Researcher: A phenylalanine lies beside a tyrosine on one helix of our target, bacterial NAD(P)H-dependent oxidoreductase subunit E, facing a helical minibinder.

The target sequence is MPEEFTDKRKQAFEAEFKKMLRHYPNKQAAVLPSLRLFEKHFRYNDEDSCEYIAGLLGLSPAKIYGVLSFYTHYNSKHHGKYRIMVCMTLPCALMGAKSIVEYLKEKLEIDVGERTEDGKFSLEKVECLAACNKAPMMQINDHYYYHLTPEKIDQILEKLE

The starting binder is GPEEQRELRRMIRALARHIIAMVRNGEDQDEIIEKLDTLAIFFASLPPGNKEFIRQVLDAIEEAIDEEKQPRVLRMVRELRREYAN

Modelled complex:
Amino acid sequence: MPEEFTDKRKQAFEAEFKKMLRHYPNKQAAVLPSLRLFEKHFRYNDEDSCEYIAGLLGLSPAKIYGVLSFYTHYNSKHHGKYRIMVCMTLPCALMGAKSIVEYLKEKLEIDVGERTEDGKFSLEKVECLAACNKAPMMQINDHYYYHLTPEKIDQILEKLE
Amino acid sequence: GPEEQRELRRMIRALARHIIAMVRNGEDQDEIIEKLDTLAIFFASLPPGNKEFIRQVLDAIEEAIDEEKQPRVLRMVRELRREYAN
């Protein structure tokens, strides 16, 4: 269980968890979203957090463990610790998203779809439906960055190291 | 949203490829069924409008199954099809 899992922060998590559940037709559909929400609040999941989430959903801990195990394995092979996702919709491309992708490829020494050897970063192109007026933009994990320049990218990445 | 659905579909394809490899390698049926249970949870997480995608995934898995050697795996795939793709 993460150290950040305190009584106060537990209450904040459970409030958001209840709101999240309204978007899913049943508890099984909410397993992966629950694990992602817990990670967002407390940075990681472990055996104790799986048992906690299982209790909240009324499901077997084994179902939670199975999803976490595959999710963790999938992320370790396909994503870095920091997933860099550059928006490549046509409006973003016209605002210079291609130059941002090329800058990141050179700076990280990886191609699109790859992960750095230390596992810290991965680089993806994505379509973004909502950010044309703030281009060039990227998402790193759950955080959005707008109006990108090479200098701004350097500052952002330095904070993540 | 649309980005979450695309990521979930990618995870489902990766898990399906793993299951197909397990089936082709003749791995223990209980272990394959455990992975199919996880796949079912991912199917349940998909928003409406994904039945054709789910059917295509299950078709690919079923094609790899040896009915004589893996009857329990085949039965579970057909149950998932009835539940999520029909």

How do they meet?

Modeller: All structures and binding verdicts here come from computation, not experiment. That phenylalanine is target F70. On the binder's first helix, L15 rests against it, while M11 meets target Y71 and Y74. On its second helix, T38, I41 and F42 gather around target V67, and A44 and S45 lie by target A29.

Researcher: Would swapping the start for the F42L, A44E variant improve our binder?

Modeller: Yes, a predicted improvement, and it becomes the reference. L42 keeps target F70 but gives up L32 and V67, while binder M11 now reaches F70 too. E44 retains alanine's contacts with target Q28 and A29 and adds a hydrogen bond to N26, although binder Y84 loses its bond to Q28. Either substitution could be responsible.

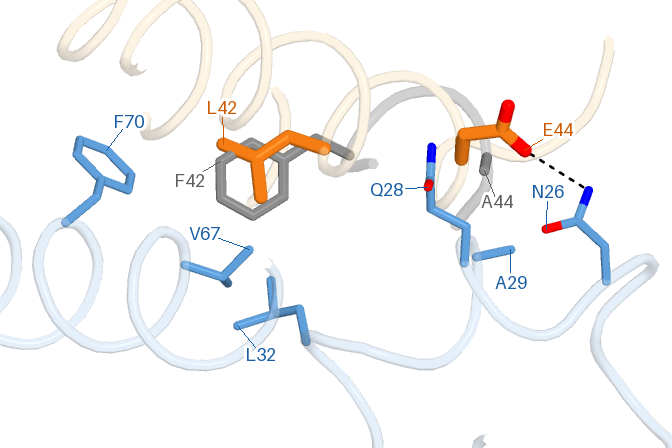
F42L and A44E by target N26, Q28, A29, L32, V67 and F70, with old side chains gray, new ones orange and target residues blue. Dashes in these pictures mark polar contacts in a single prediction; the text follows the consensus of the predictions, so the two can differ.

Researcher: Gain, loss or no change from L15H with T38L?

Modeller: A large predicted loss. No reliable pose emerges, so the new contacts are unknown. L15 lay against target F70 and T38 against V67. A polar ring may suit the first spot poorly, or leucine may crowd the second.

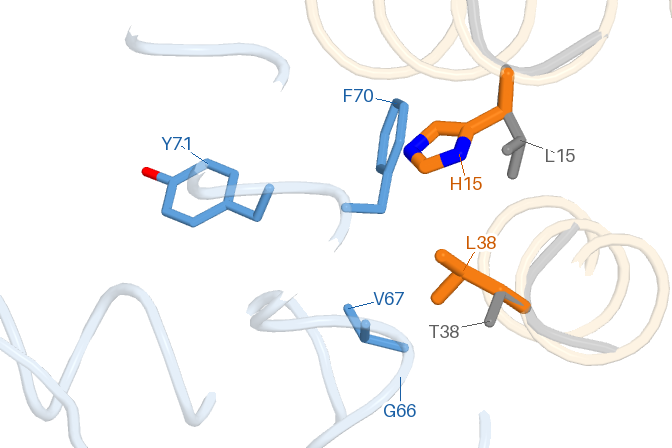
L15H and T38L laid onto the earlier pose, by target G66, V67, F70 and Y71.

Researcher: Would ordering A14E with H18I give me a better binder?

Modeller: Yes, a better one by prediction, and our new reference. A14 touched only target Y74. E14 lies along F70, Y74 and K77 and forms salt bridges with target K77 and R83. I18 reaches F70, where histidine had no lasting contact. Both plausibly help, one matching charge and the other covering an aromatic ring. The pose also shifts, bringing binder M11 to target L32, R13 to L129 and R17 to V126.

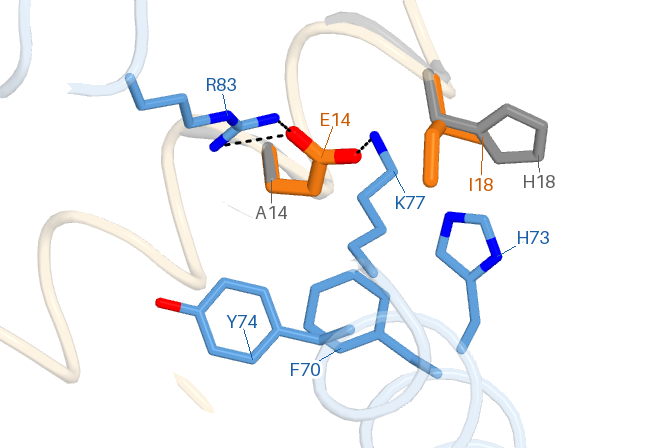
A14E and H18I by target F70, Y74, K77 and R83, with the old binder laid onto the new pose.

Researcher: Does A40E with E44K make it bind better?

Modeller: No, predicted binding stays about the same, so the reference stands. A40 only grazed target Q28, and E40 holds nothing steadily. K44 hydrogen-bonds to Q28 instead of N26 and keeps the packing, suggesting that this position accepts either charge. Binder D37 loses its salt bridge to target K63 at no evident net cost.

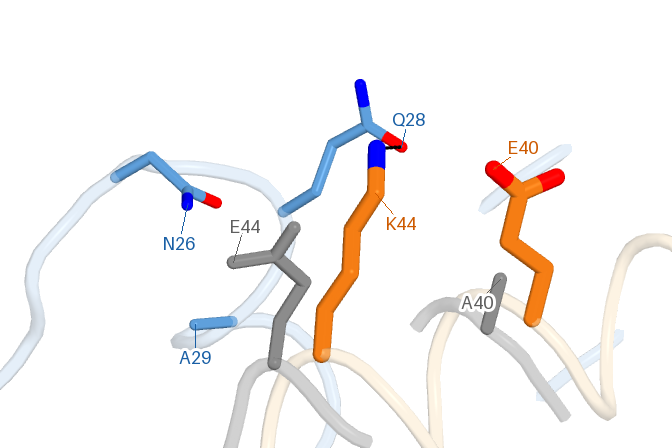
E44K and A40E by target N26, Q28 and A29.

Researcher: Would moving to E7D with I41L be an improvement?

Modeller: No, the prediction is a lateral change. The shorter D7 loses glutamate's hydrogen bond to target Y74. L41 lets go of target V31 but keeps Q28, K63 and V67, so a similarly sized hydrophobic residue seems adequate.

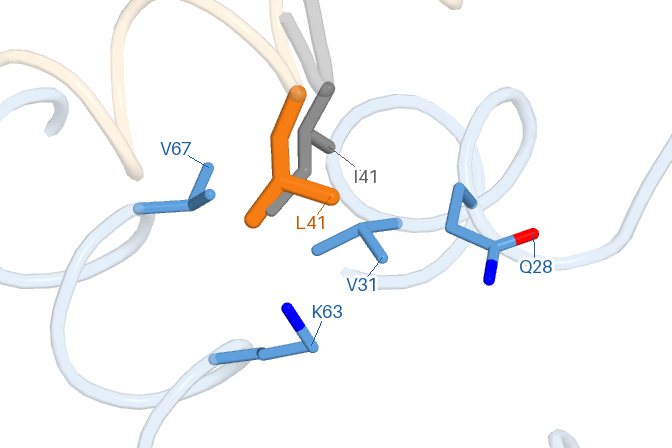
I41L by target Q28, V31, K63 and V67.

Researcher: Gain, loss or no change from E14I with R24K?

Modeller: A predicted loss. I14 still covers target F70 and Y74 but cannot form the salt bridges to K77 and R83. K24 drops arginine's bridge to target E127. Lost charge pairing is a likely cause, though the two sites cannot be separated.

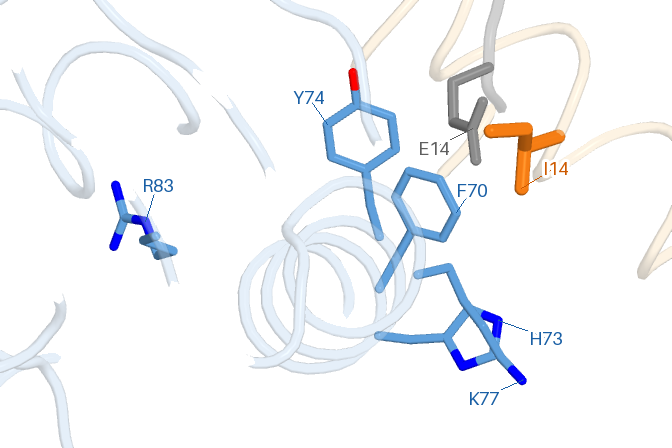
E14I by target F70, H73, Y74, K77 and R83.

Researcher: Would ordering E7R with S45R get me a better binder?

Modeller: No, a far worse one is predicted, without a dependable pose. E7 hydrogen-bonded to target Y74, and S45 to the backbone of target A29. Arginine might be repelled by target R36 near position 7, or be too large at 45.

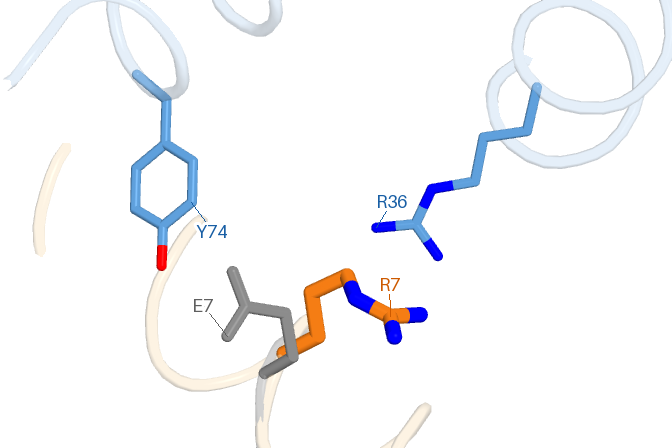
E7R laid onto the earlier pose, by target R36 and Y74.

Researcher: Does D37W with T38H improve binding?

Modeller: No, it is predicted to bind much worse, and its placement is uncertain. D37 paired with target K63, and T38 sat against G66 and V67. Two rings may not fit so close to that helix. Both variants that enlarge position 38 fare badly, though each carries another substitution.

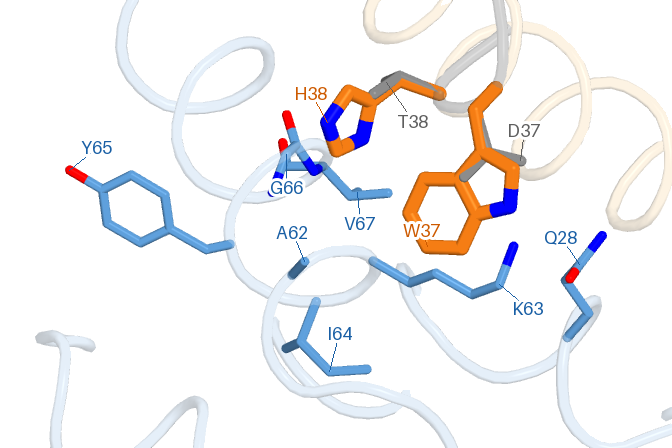
T38H and D37W laid onto the earlier pose, by target K63, G66, V67 and their neighbours.

Researcher: Would replacing the reference with R13N, A16I be an improvement?

Modeller: No, a sideways move in the predictions. R13 touched target L129 and paired with D142, while A16 brushed L129. Neither replacement keeps a steady contact. The pose shifts, and binder E14 trades its bridge to target R83 for contacts with H73 and H78.

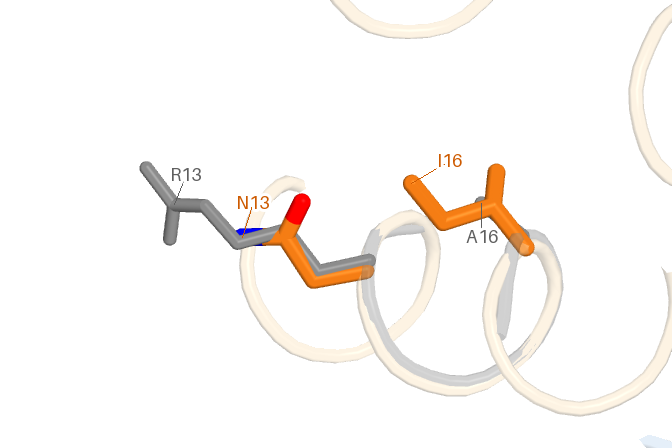
R13N and A16I, with the old binder laid onto the new pose and no target residue close enough to draw.

Researcher: Gain, loss or no change from R13V with A16V?

Modeller: No predicted change. V13 keeps target L129 without the bridge to D142, and V16 skims L129 as alanine did. Both variants here suggest that this bridge is dispensable.

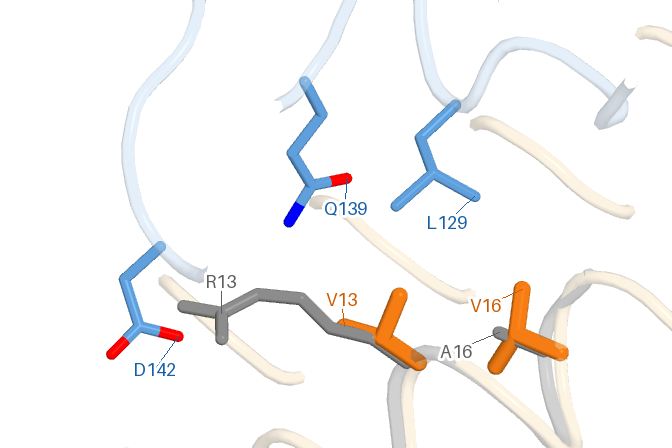
R13V and A16V by target L129, Q139 and D142.

Researcher: Would I get a better binder by ordering E34A with S45G?

Modeller: Yes, a better predicted binder, which becomes the reference. Position 34 has no steady target contact before or after, and G45 gives up serine's hydrogen bond to target A29. As the pose shifts, binder E14 gains a hydrogen bond to target H73 and loses its bridge to R83. Removing a side chain may let the helix settle differently, but the contacts do not clearly explain the gain.

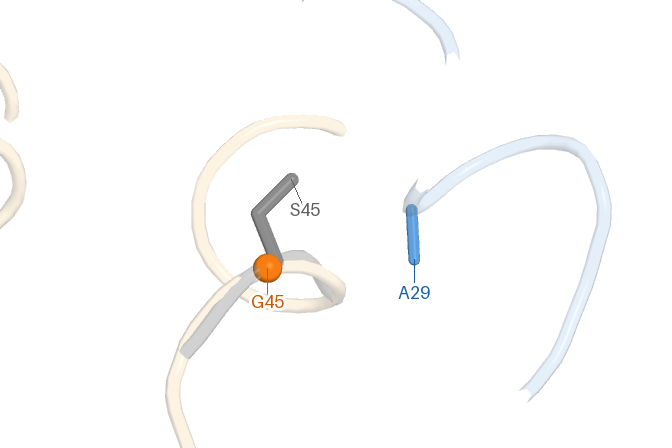
S45G by target A29, with the old binder laid onto the new pose.

Researcher: Does E7Y with R17I strengthen binding?

Modeller: No, predicted binding falls. In this reference E7 forms a salt bridge with target R36. Y7 lies against R36 and Y74 and hydrogen-bonds to N75, but lacks the charge. Neither residue at 17 engages the target, and binder E14 loses its bond to H73. The new contacts may not repay those losses.

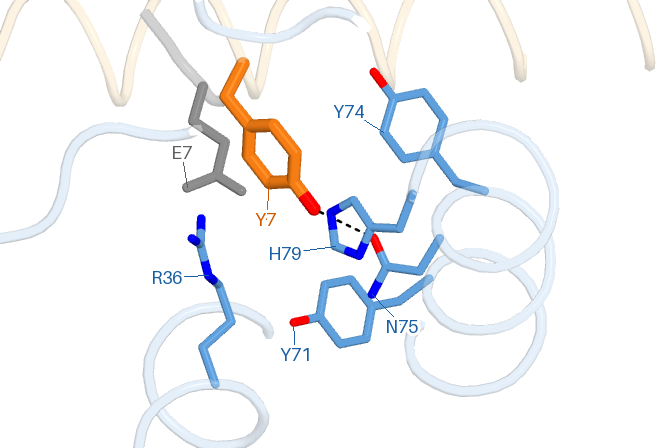
E7Y by target R36, Y71, Y74, N75 and H79.

Researcher: Would switching to L8T with M11R improve on the reference?

Modeller: No, a severe predicted setback, with no trustworthy pose. L8 only brushed target L32, but M11 nestled among L32, F70, Y71 and Y74. Placing a charge in that largely hydrophobic patch is the likelier culprit.

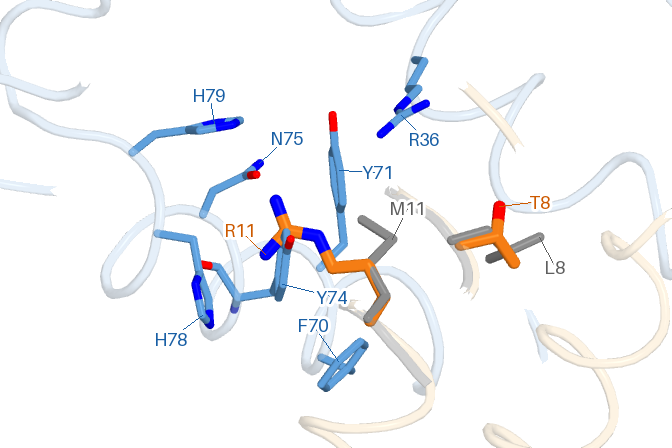
M11R and L8T laid onto the earlier pose, by target R36, F70, Y71, Y74 and their neighbours.

Researcher: Gain, loss or no change from M11A with D37F?

Modeller: A large computed loss. A11 still touches the three aromatic rings but no longer reaches target L32. F37 forfeits the bridge to target K63 and gains no steady contact. That bridge vanishes in some neutral variants too, so an underfilled patch at 11 is a plausible cause, though the ring at 37 may contribute.

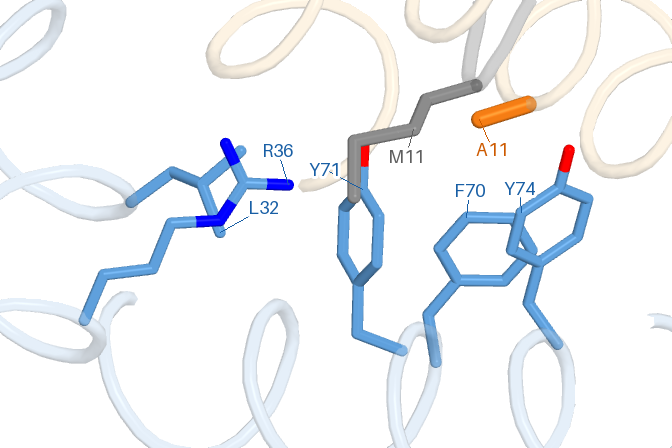
M11A by target L32, R36, F70, Y71 and Y74.

Researcher: Would ordering M11E with Y84Q give me a better binder?

Modeller: No, a worse one by prediction. E11 stays among the rings and hydrogen-bonds to target Y71, but loses L32. Q84 loses tyrosine's faint touch on target Q28. The pose shifts and binder E7 parts from target R36. All three replacements at 11 are consistent with a need for a long, nonpolar side chain.

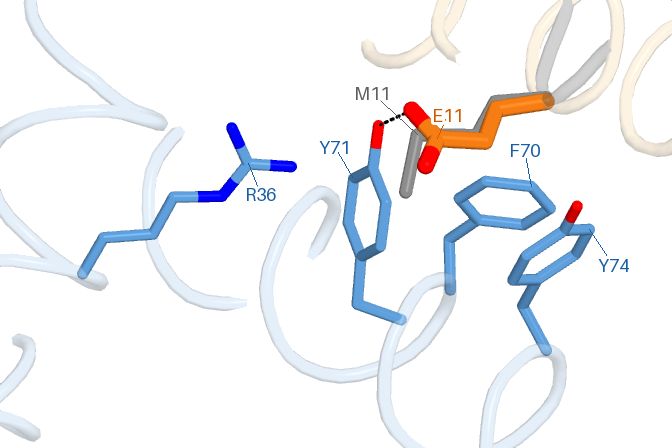
M11E by target R36, F70, Y71 and Y74, with the old binder laid onto the new pose.

Researcher: Does L15F with I18H make it bind better?

Modeller: No, it is expected to bind worse. F15 still meets target F70, but H18 loses isoleucine's contact with it, and in the shifted pose binder E14 leaves F70 as well. This fits a preference for isoleucine at 18, though the bulkier F15 could also be responsible.

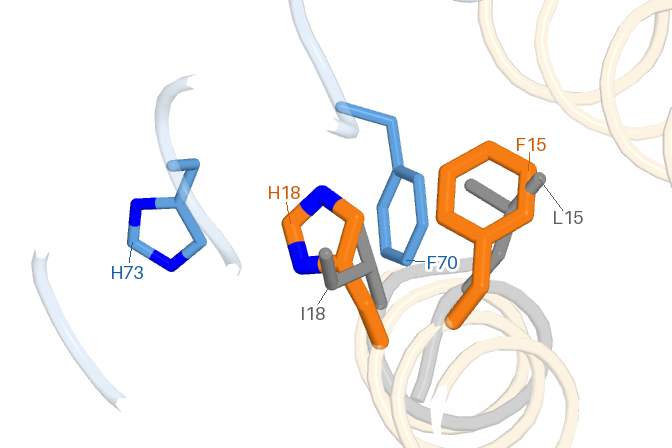
L15F and I18H by target F70 and H73.

Researcher: Would adopting I41V with E44P be an improvement?

Modeller: No, a predicted setback. V41 keeps all of isoleucine's partners, though with less bulk. P44 stays against target Q28 and A29 but loses the hydrogen bond to N26, and proline may disturb the helix. The pose shifts, and binder E14 loses its bond to target H73.

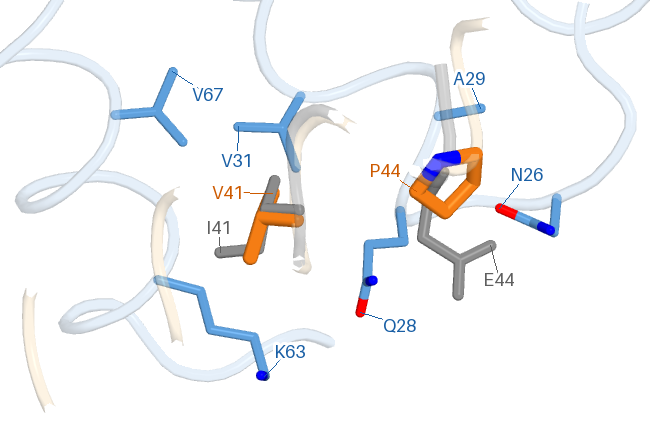
I41V and E44P by target N26, Q28, A29, V31, K63 and V67, with the old binder laid onto the new pose.

Researcher: Which design comes out best overall?

Modeller: The one carrying A14E, H18I, E34A, F42L, A44E and S45G. It is predicted to be far better than the start, with a confidently modelled interface.

Its sequence is GPEEQRELRRMIRELARIIIAMVRNGEDQDEIIAKLDTLAILFEGLPPGNKEFIRQVLDAIEEAIDEEKQPRVLRMVRELRREYAN

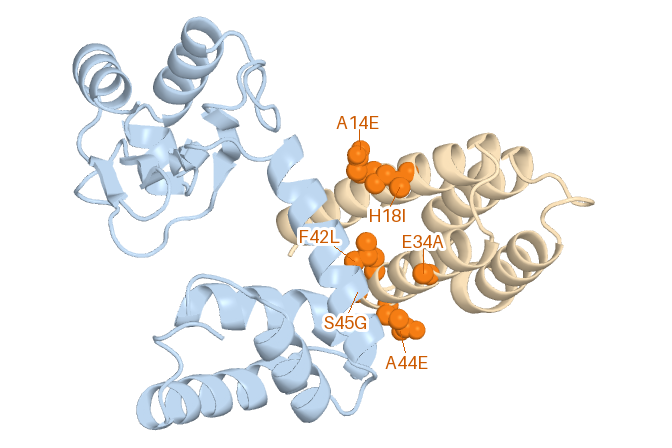
The final complex, with the target pale blue, the binder pale orange and side chains that differ from the start as orange spheres.

Researcher: What does this target want from a binder?

Modeller: The predictions favor nonpolar cover for target F70 from binder M11, L15, I18 and L42, with methionine also reaching L32, Y71 and Y74. On the second helix, they favor a compact residue at 38 against target G66 and V67, isoleucine or leucine at 41, and very little bulk at 45.

Around that core, they favor acidic residues facing the target's basic ones, notably E14 at K77 and E7 at R36. Position 44 accepts glutamate or lysine as a hydrogen-bonding residue, while 13 and 16 appear permissive.

Substitutions come in pairs, so individual effects remain inferences. The predictions nevertheless argue against shrinking or charging 11, histidine at 15 or 18, large side chains at 37, 38 or 45, arginine at 7 and proline at 44.